# Nanobody mutations at the interface with a YlxR family protein

The target is a YlxR family protein from a Clostridiaceae bacterium.

Target sequence: MCVACKTRKDKSELLRVVLMPDGRTEIDPSGKMPGRGAYVCKDDKCIAQALKANQLQRGLKTQVDADTMDRLKSIEITEEQR

Starting nanobody, numbered sequentially along the chain: QVQLQESGGGLVQAGGSLRLSCAASGTTLSDYNTGWYRQAPGKEREFVATIRPDGVIYYADSVKGRFTISRDNAKNTVYLQMNSLKPEDTAVYYCAVTIYERGRRYKLTLYWGQGTQVTVSS

The two are predicted to dock like this:
Amino acid sequence: MCVACKTRKDKSELLRVVLMPDGRTEIDPSGKMPGRGAYVCKDDKCIAQALKANQLQRGLKTQVDADTMDRLKSIEITEEQR
Amino acid sequence: QVQLQESGGGLVQAGGSLRLSCAASGTTLSDYNTGWYRQAPGKEREFVATIRPDGVIYYADSVKGRFTISRDNAKNTVYLQMNSLKPEDTAVYYCAVTIYERGRRYKLTLYWGQGTQVTVSS
Repeated sequence: MCVACKTRKDKSELLRVVLMPDGRTEIDPSGKMPGRGAYVCKDDKCIAQALKANQLQRGLKTQVDADTMDRLKSIEITEEQR
Repeated sequence: QVQLQESGGGLVQAGGSLRLSCAASGTTLSDYNTGWYRQAPGKEREFVATIRPDGVIYYADSVKGRFTISRDNAKNTVYLQMNSLKPEDTAVYYCAVTIYERGRRYKLTLYWGQGTQVTVSS
């Protein structure tokens, strides 16, 4: 479920931000890394709303570090497979 | 062009060991999160292990204590040492790297290798 629009979507349509076991936050394009995850649509509107309203922090139950927040503001995600 | 080539897979009896290698070209693995994933027939691809540029390592709970990820920077290669193998470890194992590029937008690209088959017989 996207934390911004509250819509359930396929995991392929969602960007995962994860709280890793050591307390760091990571942007997880695989969707498979270990830890508590929060999801937002791969859409600039949903990402902007989530950042503005601290919706990722609520979903992760922790602060998201400034570097991760800055990366999310302008993020472009691609996946390449052979 | 970024390419990842896995090797070292094969058939092994339960309790046995294998060492997988992932050699990279077109990028420097030590600059990025690099890791291993696996996919069993009919299942979703799952996380196995990752190593960060600073050397911090994460493992899936199902492999902790049995698998060890390591990196040889001189060879631009990441390894997965798999000990105490179980039939449920049977899967195609994929190497992956997450590459970050700064520019007008922050670009994050996930690259995958072709995979190597690991089969653990009971």

All structures and binding effects described here come from computation rather than measurement.

## Y106I and L110H

The Y106I/L110H mutant shows reduced predicted binding relative to the reference, which is the best design so far and at this point the starting nanobody. Both positions lie in the binder's CDR3 loop. Y106 hydrogen-bonds to target R71 and rests against target R71 and I75, while L110 lies against target P29, S30 and E79. The mutant has no reliable docked structure, and the two mutations cannot be judged separately.

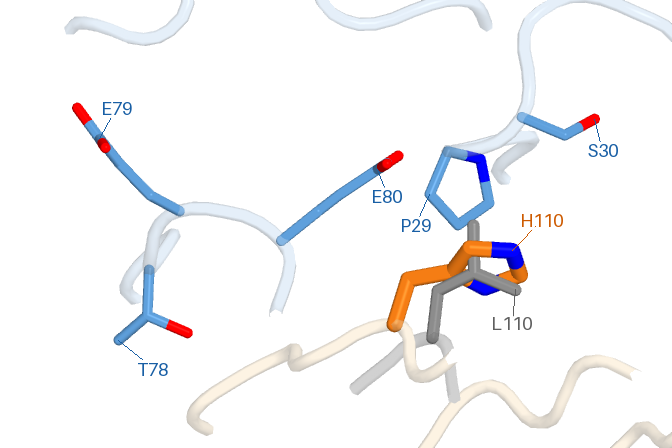
Binder mutation L110H near target P29, S30 and T78 to E80, with the old side chain in gray, the new one in orange and target residues in blue. The close-ups each come from a single predicted structure, whose polar contacts are dashed; the discussion ignores those that don't recur across predictions.

## R105M and L110I

The R105M/L110I mutant should bind less avidly than the reference. Binder R105, in CDR3, forms a salt bridge with target D44 and hydrogen-bonds to the backbone of target S74 and I75. Methionine can replace neither interaction, and isoleucine moves the branch of residue 110 closer to the backbone. Either change could matter, and the modelled placement is too uncertain to tell.

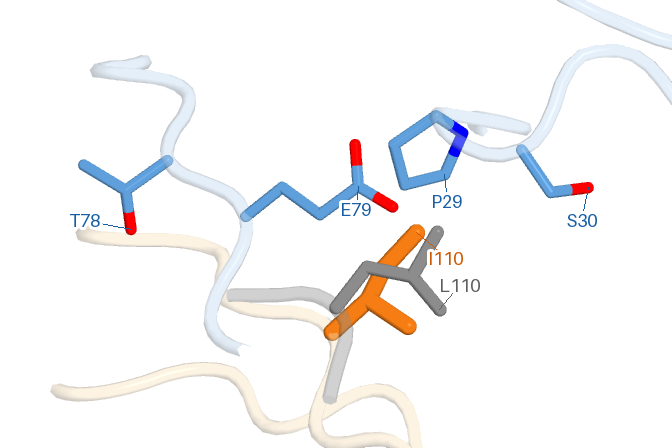
Binder mutation L110I beside target P29, S30, T78 and E79.

## L110P

All told, the L110P mutant is predicted to bind more weakly. In the reference, the main chain of binder L110 hydrogen-bonds with that of target T78 and E80. Proline lacks an amide hydrogen and restricts the backbone, so it probably disturbs this pairing as well as removing the leucine's packing. No dependable complex emerges to confirm this.

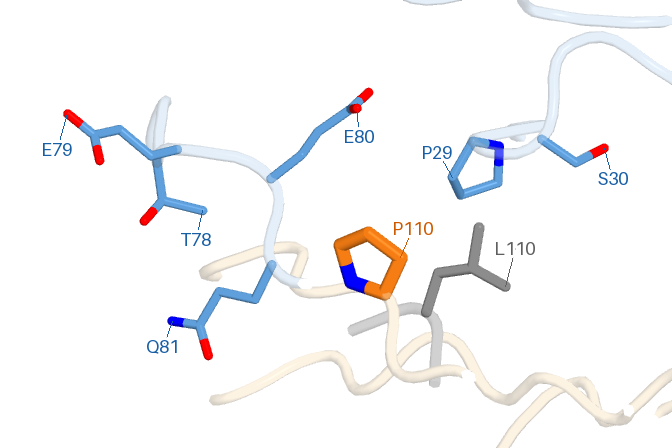
Binder mutation L110P with target P29, S30 and T78 to Q81.

## R105K and L110H

The computed effect of R105K with L110H is negative for binding, and the mutant's position on the target is unresolved. Lysine keeps the charge that binder R105 presents to target D44, but offers fewer hydrogen-bonding options. Histidine puts a polar ring where leucine met target P29. Every mutant that replaces L110 has fared worse, although only the proline was tested alone.

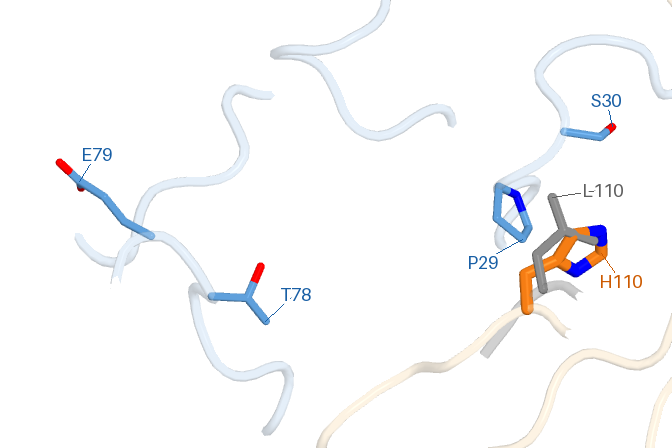
Binder mutation L110H near target P29, S30, T78 and E79.

## T109I

When T109I is applied, contact with the target should weaken sharply. Binder T109, in CDR3, hydrogen-bonds to target T78. Isoleucine keeps the branched shape of threonine but is larger and has no hydroxyl. The mutant finds no well-defined binding mode, which suggests that this position needs a small or polar side chain.

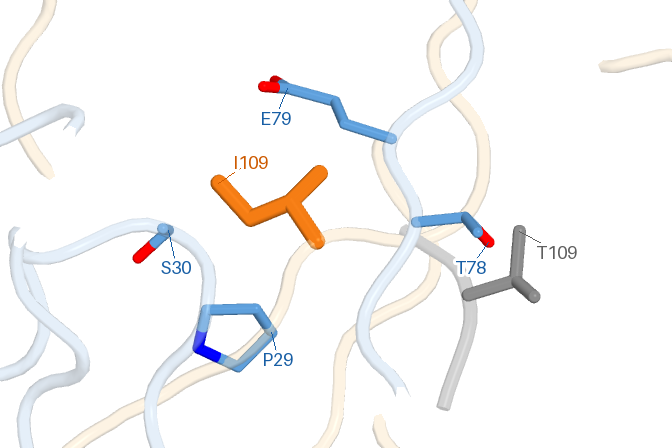
Binder mutation T109I, overlaid on the reference pose, with target P29, S30, T78 and E79.

## Y58F

The Y58F mutant shows improved predicted binding and becomes the reference. Binder Y58, in CDR2, lies against the target's M20, P21 and D22 and hydrogen-bonds to D22. Phenylalanine keeps the packing without the hydrogen bond. Binder R52 now forms a salt bridge with target D22, possibly because the hydroxyl no longer occupies that carboxylate, and binder Y100 reaches target R71.

The gain comes despite some losses: binder F47 leaves target M33, L110 loses its backbone bond to target T78, and W112 loses its hydrogen bond to target E79.

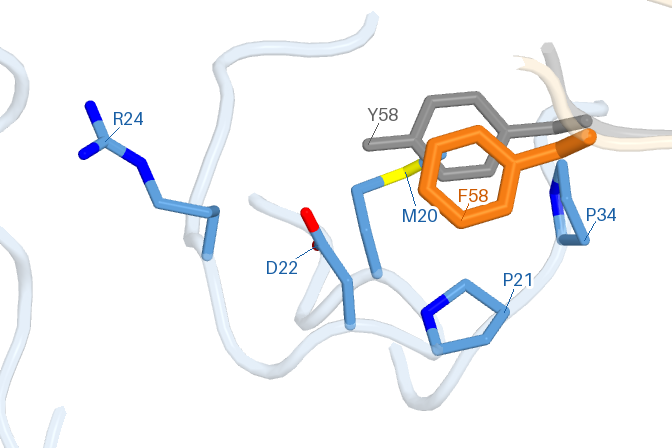
Binder mutation Y58F among target M20, P21, D22, R24 and P34.

## K107E

The K107E mutant should bind far less avidly than the reference. Binder K107, in CDR3, rests against target T78, in a stretch that also contains the acidic E76, E79 and E80. Reversing the charge plausibly introduces repulsion there. This remains an inference, since the mutant cannot be placed with confidence.

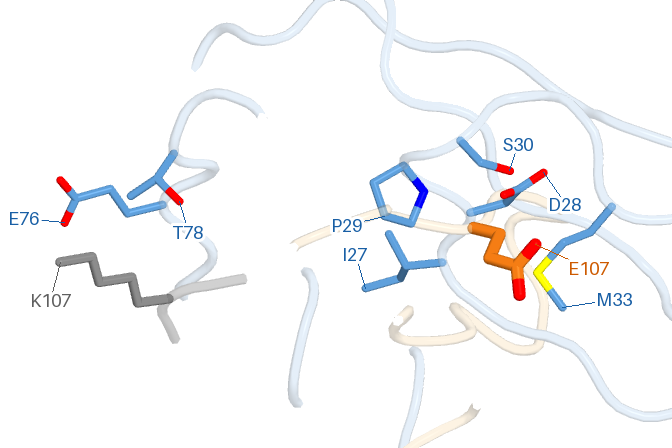
Binder mutation K107E, overlaid on the reference pose, with nearby target residues including D28, E76 and T78.

## K107R

Overall, the K107R mutant is predicted to bind no differently, and lysine is retained. The arginine gives up the contact with target T78 and instead lies against target E76, forming a salt bridge. Taken with K107E, this suggests that a positive charge suits the position and that the particular partner matters less.

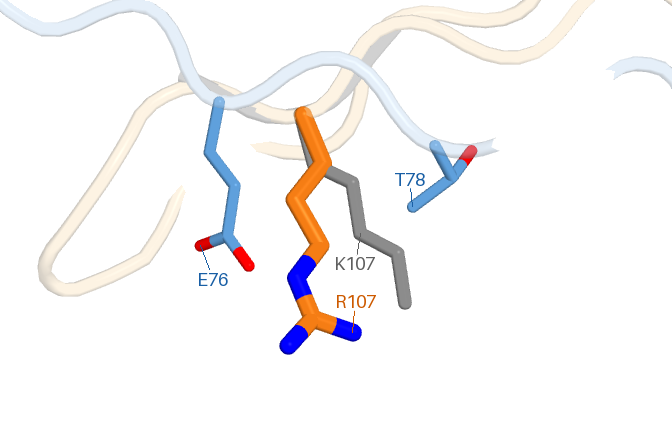
Binder mutation K107R beside target E76 and T78.

## Y100F

The computed effect of Y100F is essentially flat, so the reference stands. Binder Y100, in CDR3, leans on target R71. Phenylalanine keeps that contact and also meets target I27. The hydroxyl appears dispensable, but the extra nonpolar contact brings no clear benefit here.

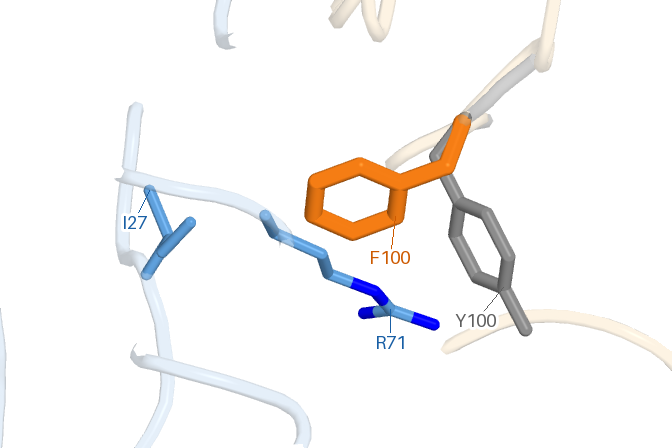
Binder mutation Y100F with target I27 and R71.

## Y106M and T109D

With Y106M and T109D applied, binding should weaken greatly. Binder M106 loses the tyrosine's contacts with target R71 and its backbone bond to target S74, keeping only the one to target E76. Binder D109 loses the hydrogen bond to target T78 and only grazes target Q81.

The nanobody shifts, and its L108 no longer pairs with the backbone of target E76 and T78, nor its R105 with that of target I75. New contacts from binder F47 to target M33 and binder R52 to target R24 do not compensate. The loss of the ring and the added negative charge could each loosen CDR3.

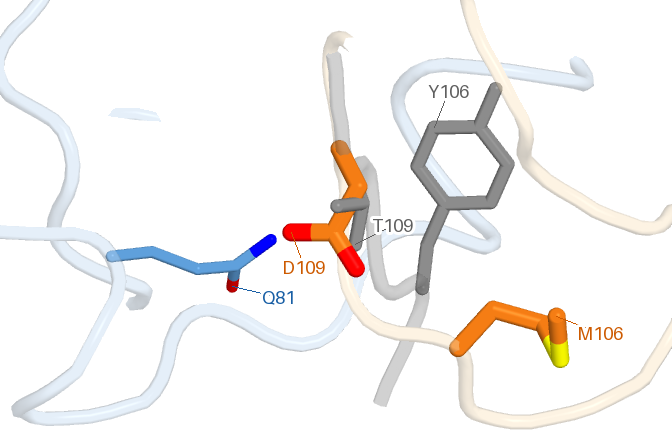
Binder mutations Y106M and T109D near target Q81, with the earlier binder overlaid on the new pose.

## Y106F and Y111P

The Y106F/Y111P mutant shows greatly reduced predicted binding and yields no trustworthy complex. Phenylalanine removes the hydroxyl from binder Y106, which hydrogen-bonds to target R71. Binder Y111, at the end of CDR3, has no consistent target contact in the reference, but a proline there could distort the neighboring backbone. The result does not establish which mutation is responsible.

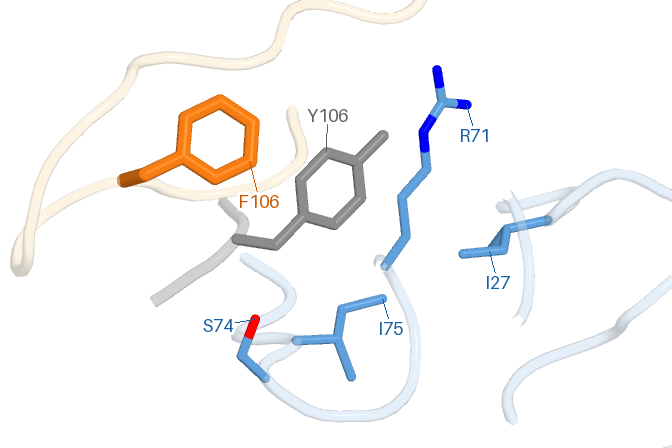
Binder mutation Y106F, overlaid on the reference pose, with target I27, R71, S74 and I75.

## F58M

The F58M mutant should bind less avidly than the reference. Methionine touches the same target residues as the binder's phenylalanine, M20, P21 and D22, but the salt bridge from binder R52 to target D22 disappears. Lacking a hydroxyl is therefore not enough at position 58. A flat, rigid ring may hold this part of the interface in place better than a flexible chain.

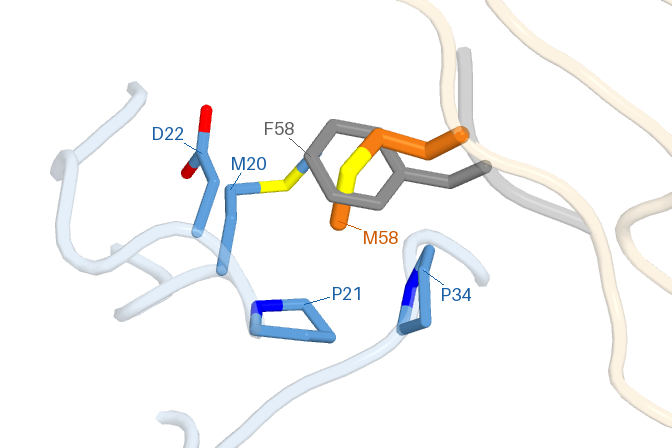
Binder mutation F58M among target M20, P21, D22 and P34.

## T109S

On balance, the T109S mutant is predicted to bind about as well as the reference, which is kept. Serine preserves the hydrogen bond to target T78, although binder L108 loses a backbone bond to the same residue. The contrast with T109I suggests that a small side chain with a hydroxyl is what counts, and that threonine's methyl group is optional.

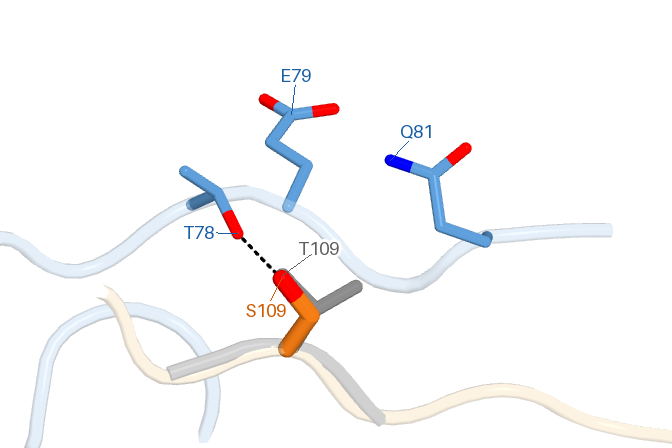
Binder mutation T109S near target T78, E79 and Q81.

## K107G and Y111W

The computed effect of K107G with Y111W is strongly negative, and no convincing docked structure is obtained. Glycine removes the binder lysine's charge and its contact with target T78, and makes CDR3 more flexible. Tryptophan enlarges a binder residue that has no regular target partner. The result is consistent with a preference for positive charge at 107, but the tryptophan may also contribute.

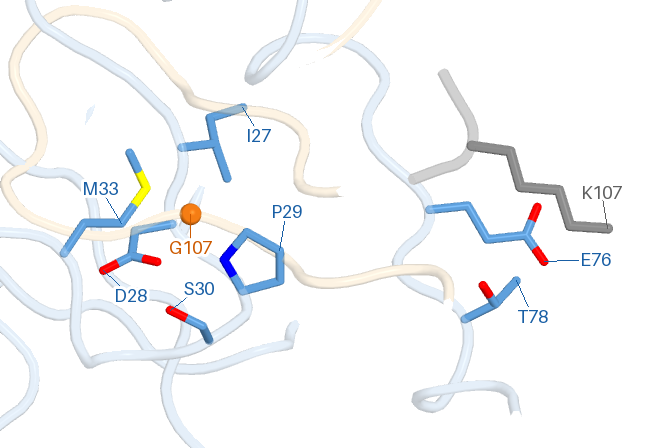
Binder mutation K107G, overlaid on the reference pose, with nearby target residues including D28, E76 and T78.

## R52G and F58E

When R52G and F58E are applied together, contact with the target should weaken severely. Binder R52, in CDR2, forms salt bridges with target D22 and E26, though it also lies near the like-charged target R24. Glycine removes those bridges, while glutamate replaces the binder's F58 ring with a negative charge next to target D22. Both changes look unfavorable, but they are not separated and the mutant's placement is uncertain.

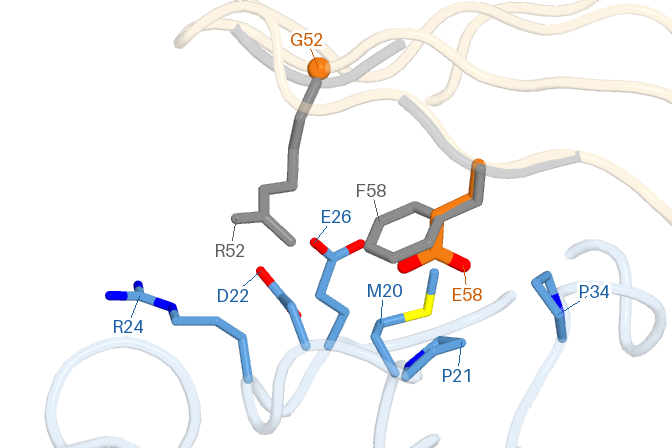
Binder mutations R52G and F58E, overlaid on the reference pose, with target M20, P21, D22, R24, E26 and P34.

## L108P

The L108P mutant shows much lower predicted binding and has no settled orientation on the target. Binder L108, in CDR3, contacts target I27 and P29 with its side chain, while its backbone pairs with target E76 and T78 like a strand in a β-sheet. Proline probably breaks that pairing and fills the nonpolar site poorly.

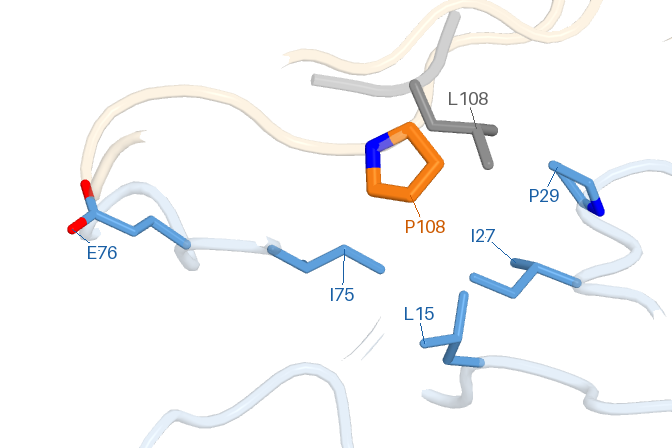
Binder mutation L108P with target L15, I27, P29, I75 and E76.

## Y106W

The Y106W mutant should bind more avidly than the reference, and it replaces it. Tryptophan keeps the binder's packing against target R71 and the backbone bonds to target S74 and E76. It exchanges the hydrogen bond to target R71 for one to target D70, and adds contact with target I75. The larger ring, with its NH donor, seems to fit this helical surface better. Elsewhere, binder E44 gains a salt bridge with target K11, and binder R102 a hydrogen bond to target S74.

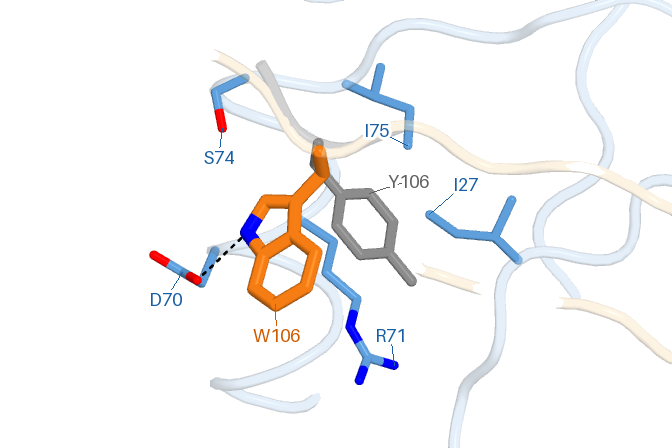
Binder mutation Y106W among target I27, D70, R71, S74 and I75.

## F58L

All told, the F58L mutant is predicted to bind more weakly. In the current reference, binder F58 covers target M20, P21, D22 and P34, whereas leucine reaches only M20. Binder T50 gains contact with target M33, but binder Y37 loses its hydrogen bond to target S30. As with methionine, hydrophobicity alone does not appear to substitute for the ring.

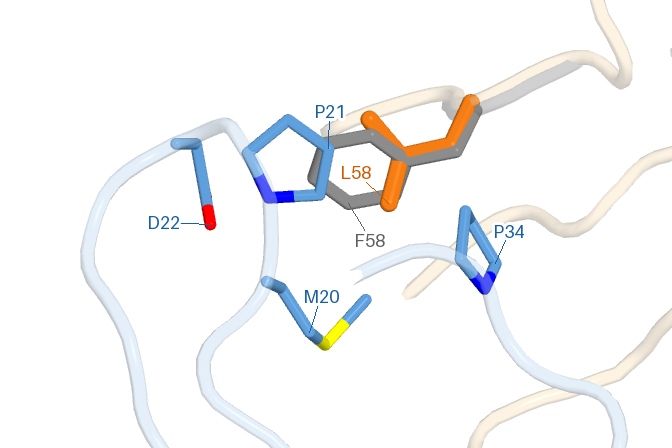
Binder mutation F58L among target M20, P21, D22 and P34.

## Y100F and T109S

The computed effect of Y100F with T109S is positive for binding, and this mutant becomes the reference. Binder F100 contacts target I27 and R71, as the tyrosine now does. Binder T109 rests against target Q81 in the preceding design, while the serine only brushes target T78. Binder T50 gains contact with target M33, and binder L108 loses contact with target I27.

These small changes do not explain the gain. Each mutation was neutral alone before Y106W was introduced, so the benefit may depend on their combination or on the tryptophan.

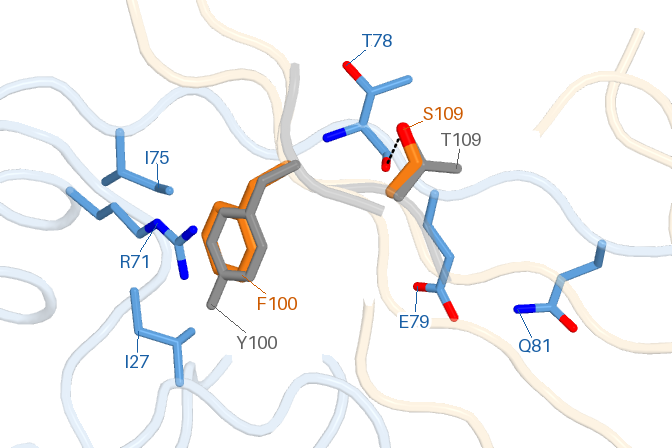
Binder mutations Y100F and T109S with target I27, R71, I75, T78, E79 and Q81.

## The resulting design

The best design carries Y58F, Y100F, Y106W and T109S. It is predicted to bind far better than the starting nanobody, and its interface is modelled with confidence.

Final sequence: QVQLQESGGGLVQAGGSLRLSCAASGTTLSDYNTGWYRQAPGKEREFVATIRPDGVIFYADSVKGRFTISRDNAKNTVYLQMNSLKPEDTAVYYCAVTIFERGRRWKLSLYWGQGTQVTVSS

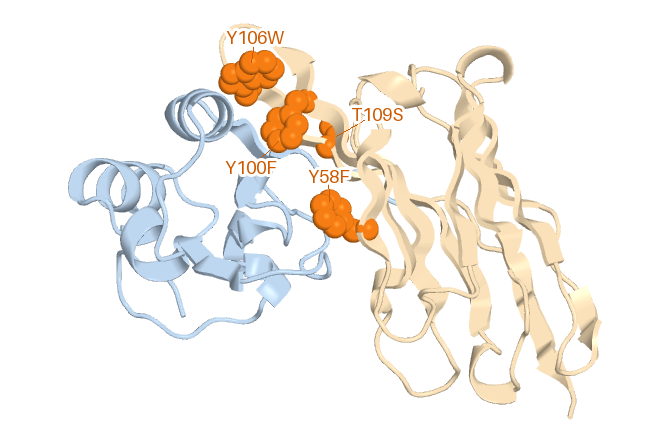
The whole final complex, with the target in pale blue, the binder in pale orange and side chains that differ from the start as orange spheres.

## What the predictions favor

The predictions favor a CDR3 whose backbone pairs with the target from S74 to T78, through binder positions 106 and 108. Tryptophan is the best residue tested at 106, where it lies against target R71 and hydrogen-bonds to target D70. The binder's leucines at 108 and 110 cover target P29, and an aromatic ring at 100 meets target I27 and R71. Binder position 107 suits lysine or arginine, and 109 suits serine or threonine. Binder R105 supplies a salt bridge to target D44, although it was never mutated alone.

In CDR2, phenylalanine at 58 is favored over tyrosine, methionine and leucine against target M20 to D22. Nearby, binder R52, also never mutated alone, pairs with target D22 and E26. The binder's framework residues Y37, E44 and F47 meet the target loop from S30 to P34, but their importance is untested.

The predictions argue against proline at binder positions 108 and 110, a negative charge at 107, a larger nonpolar side chain at 109, and giving up the ring at 58. They also show that an added contact need not improve predicted binding, and that mutations neutral in one design can be worth retesting together in another.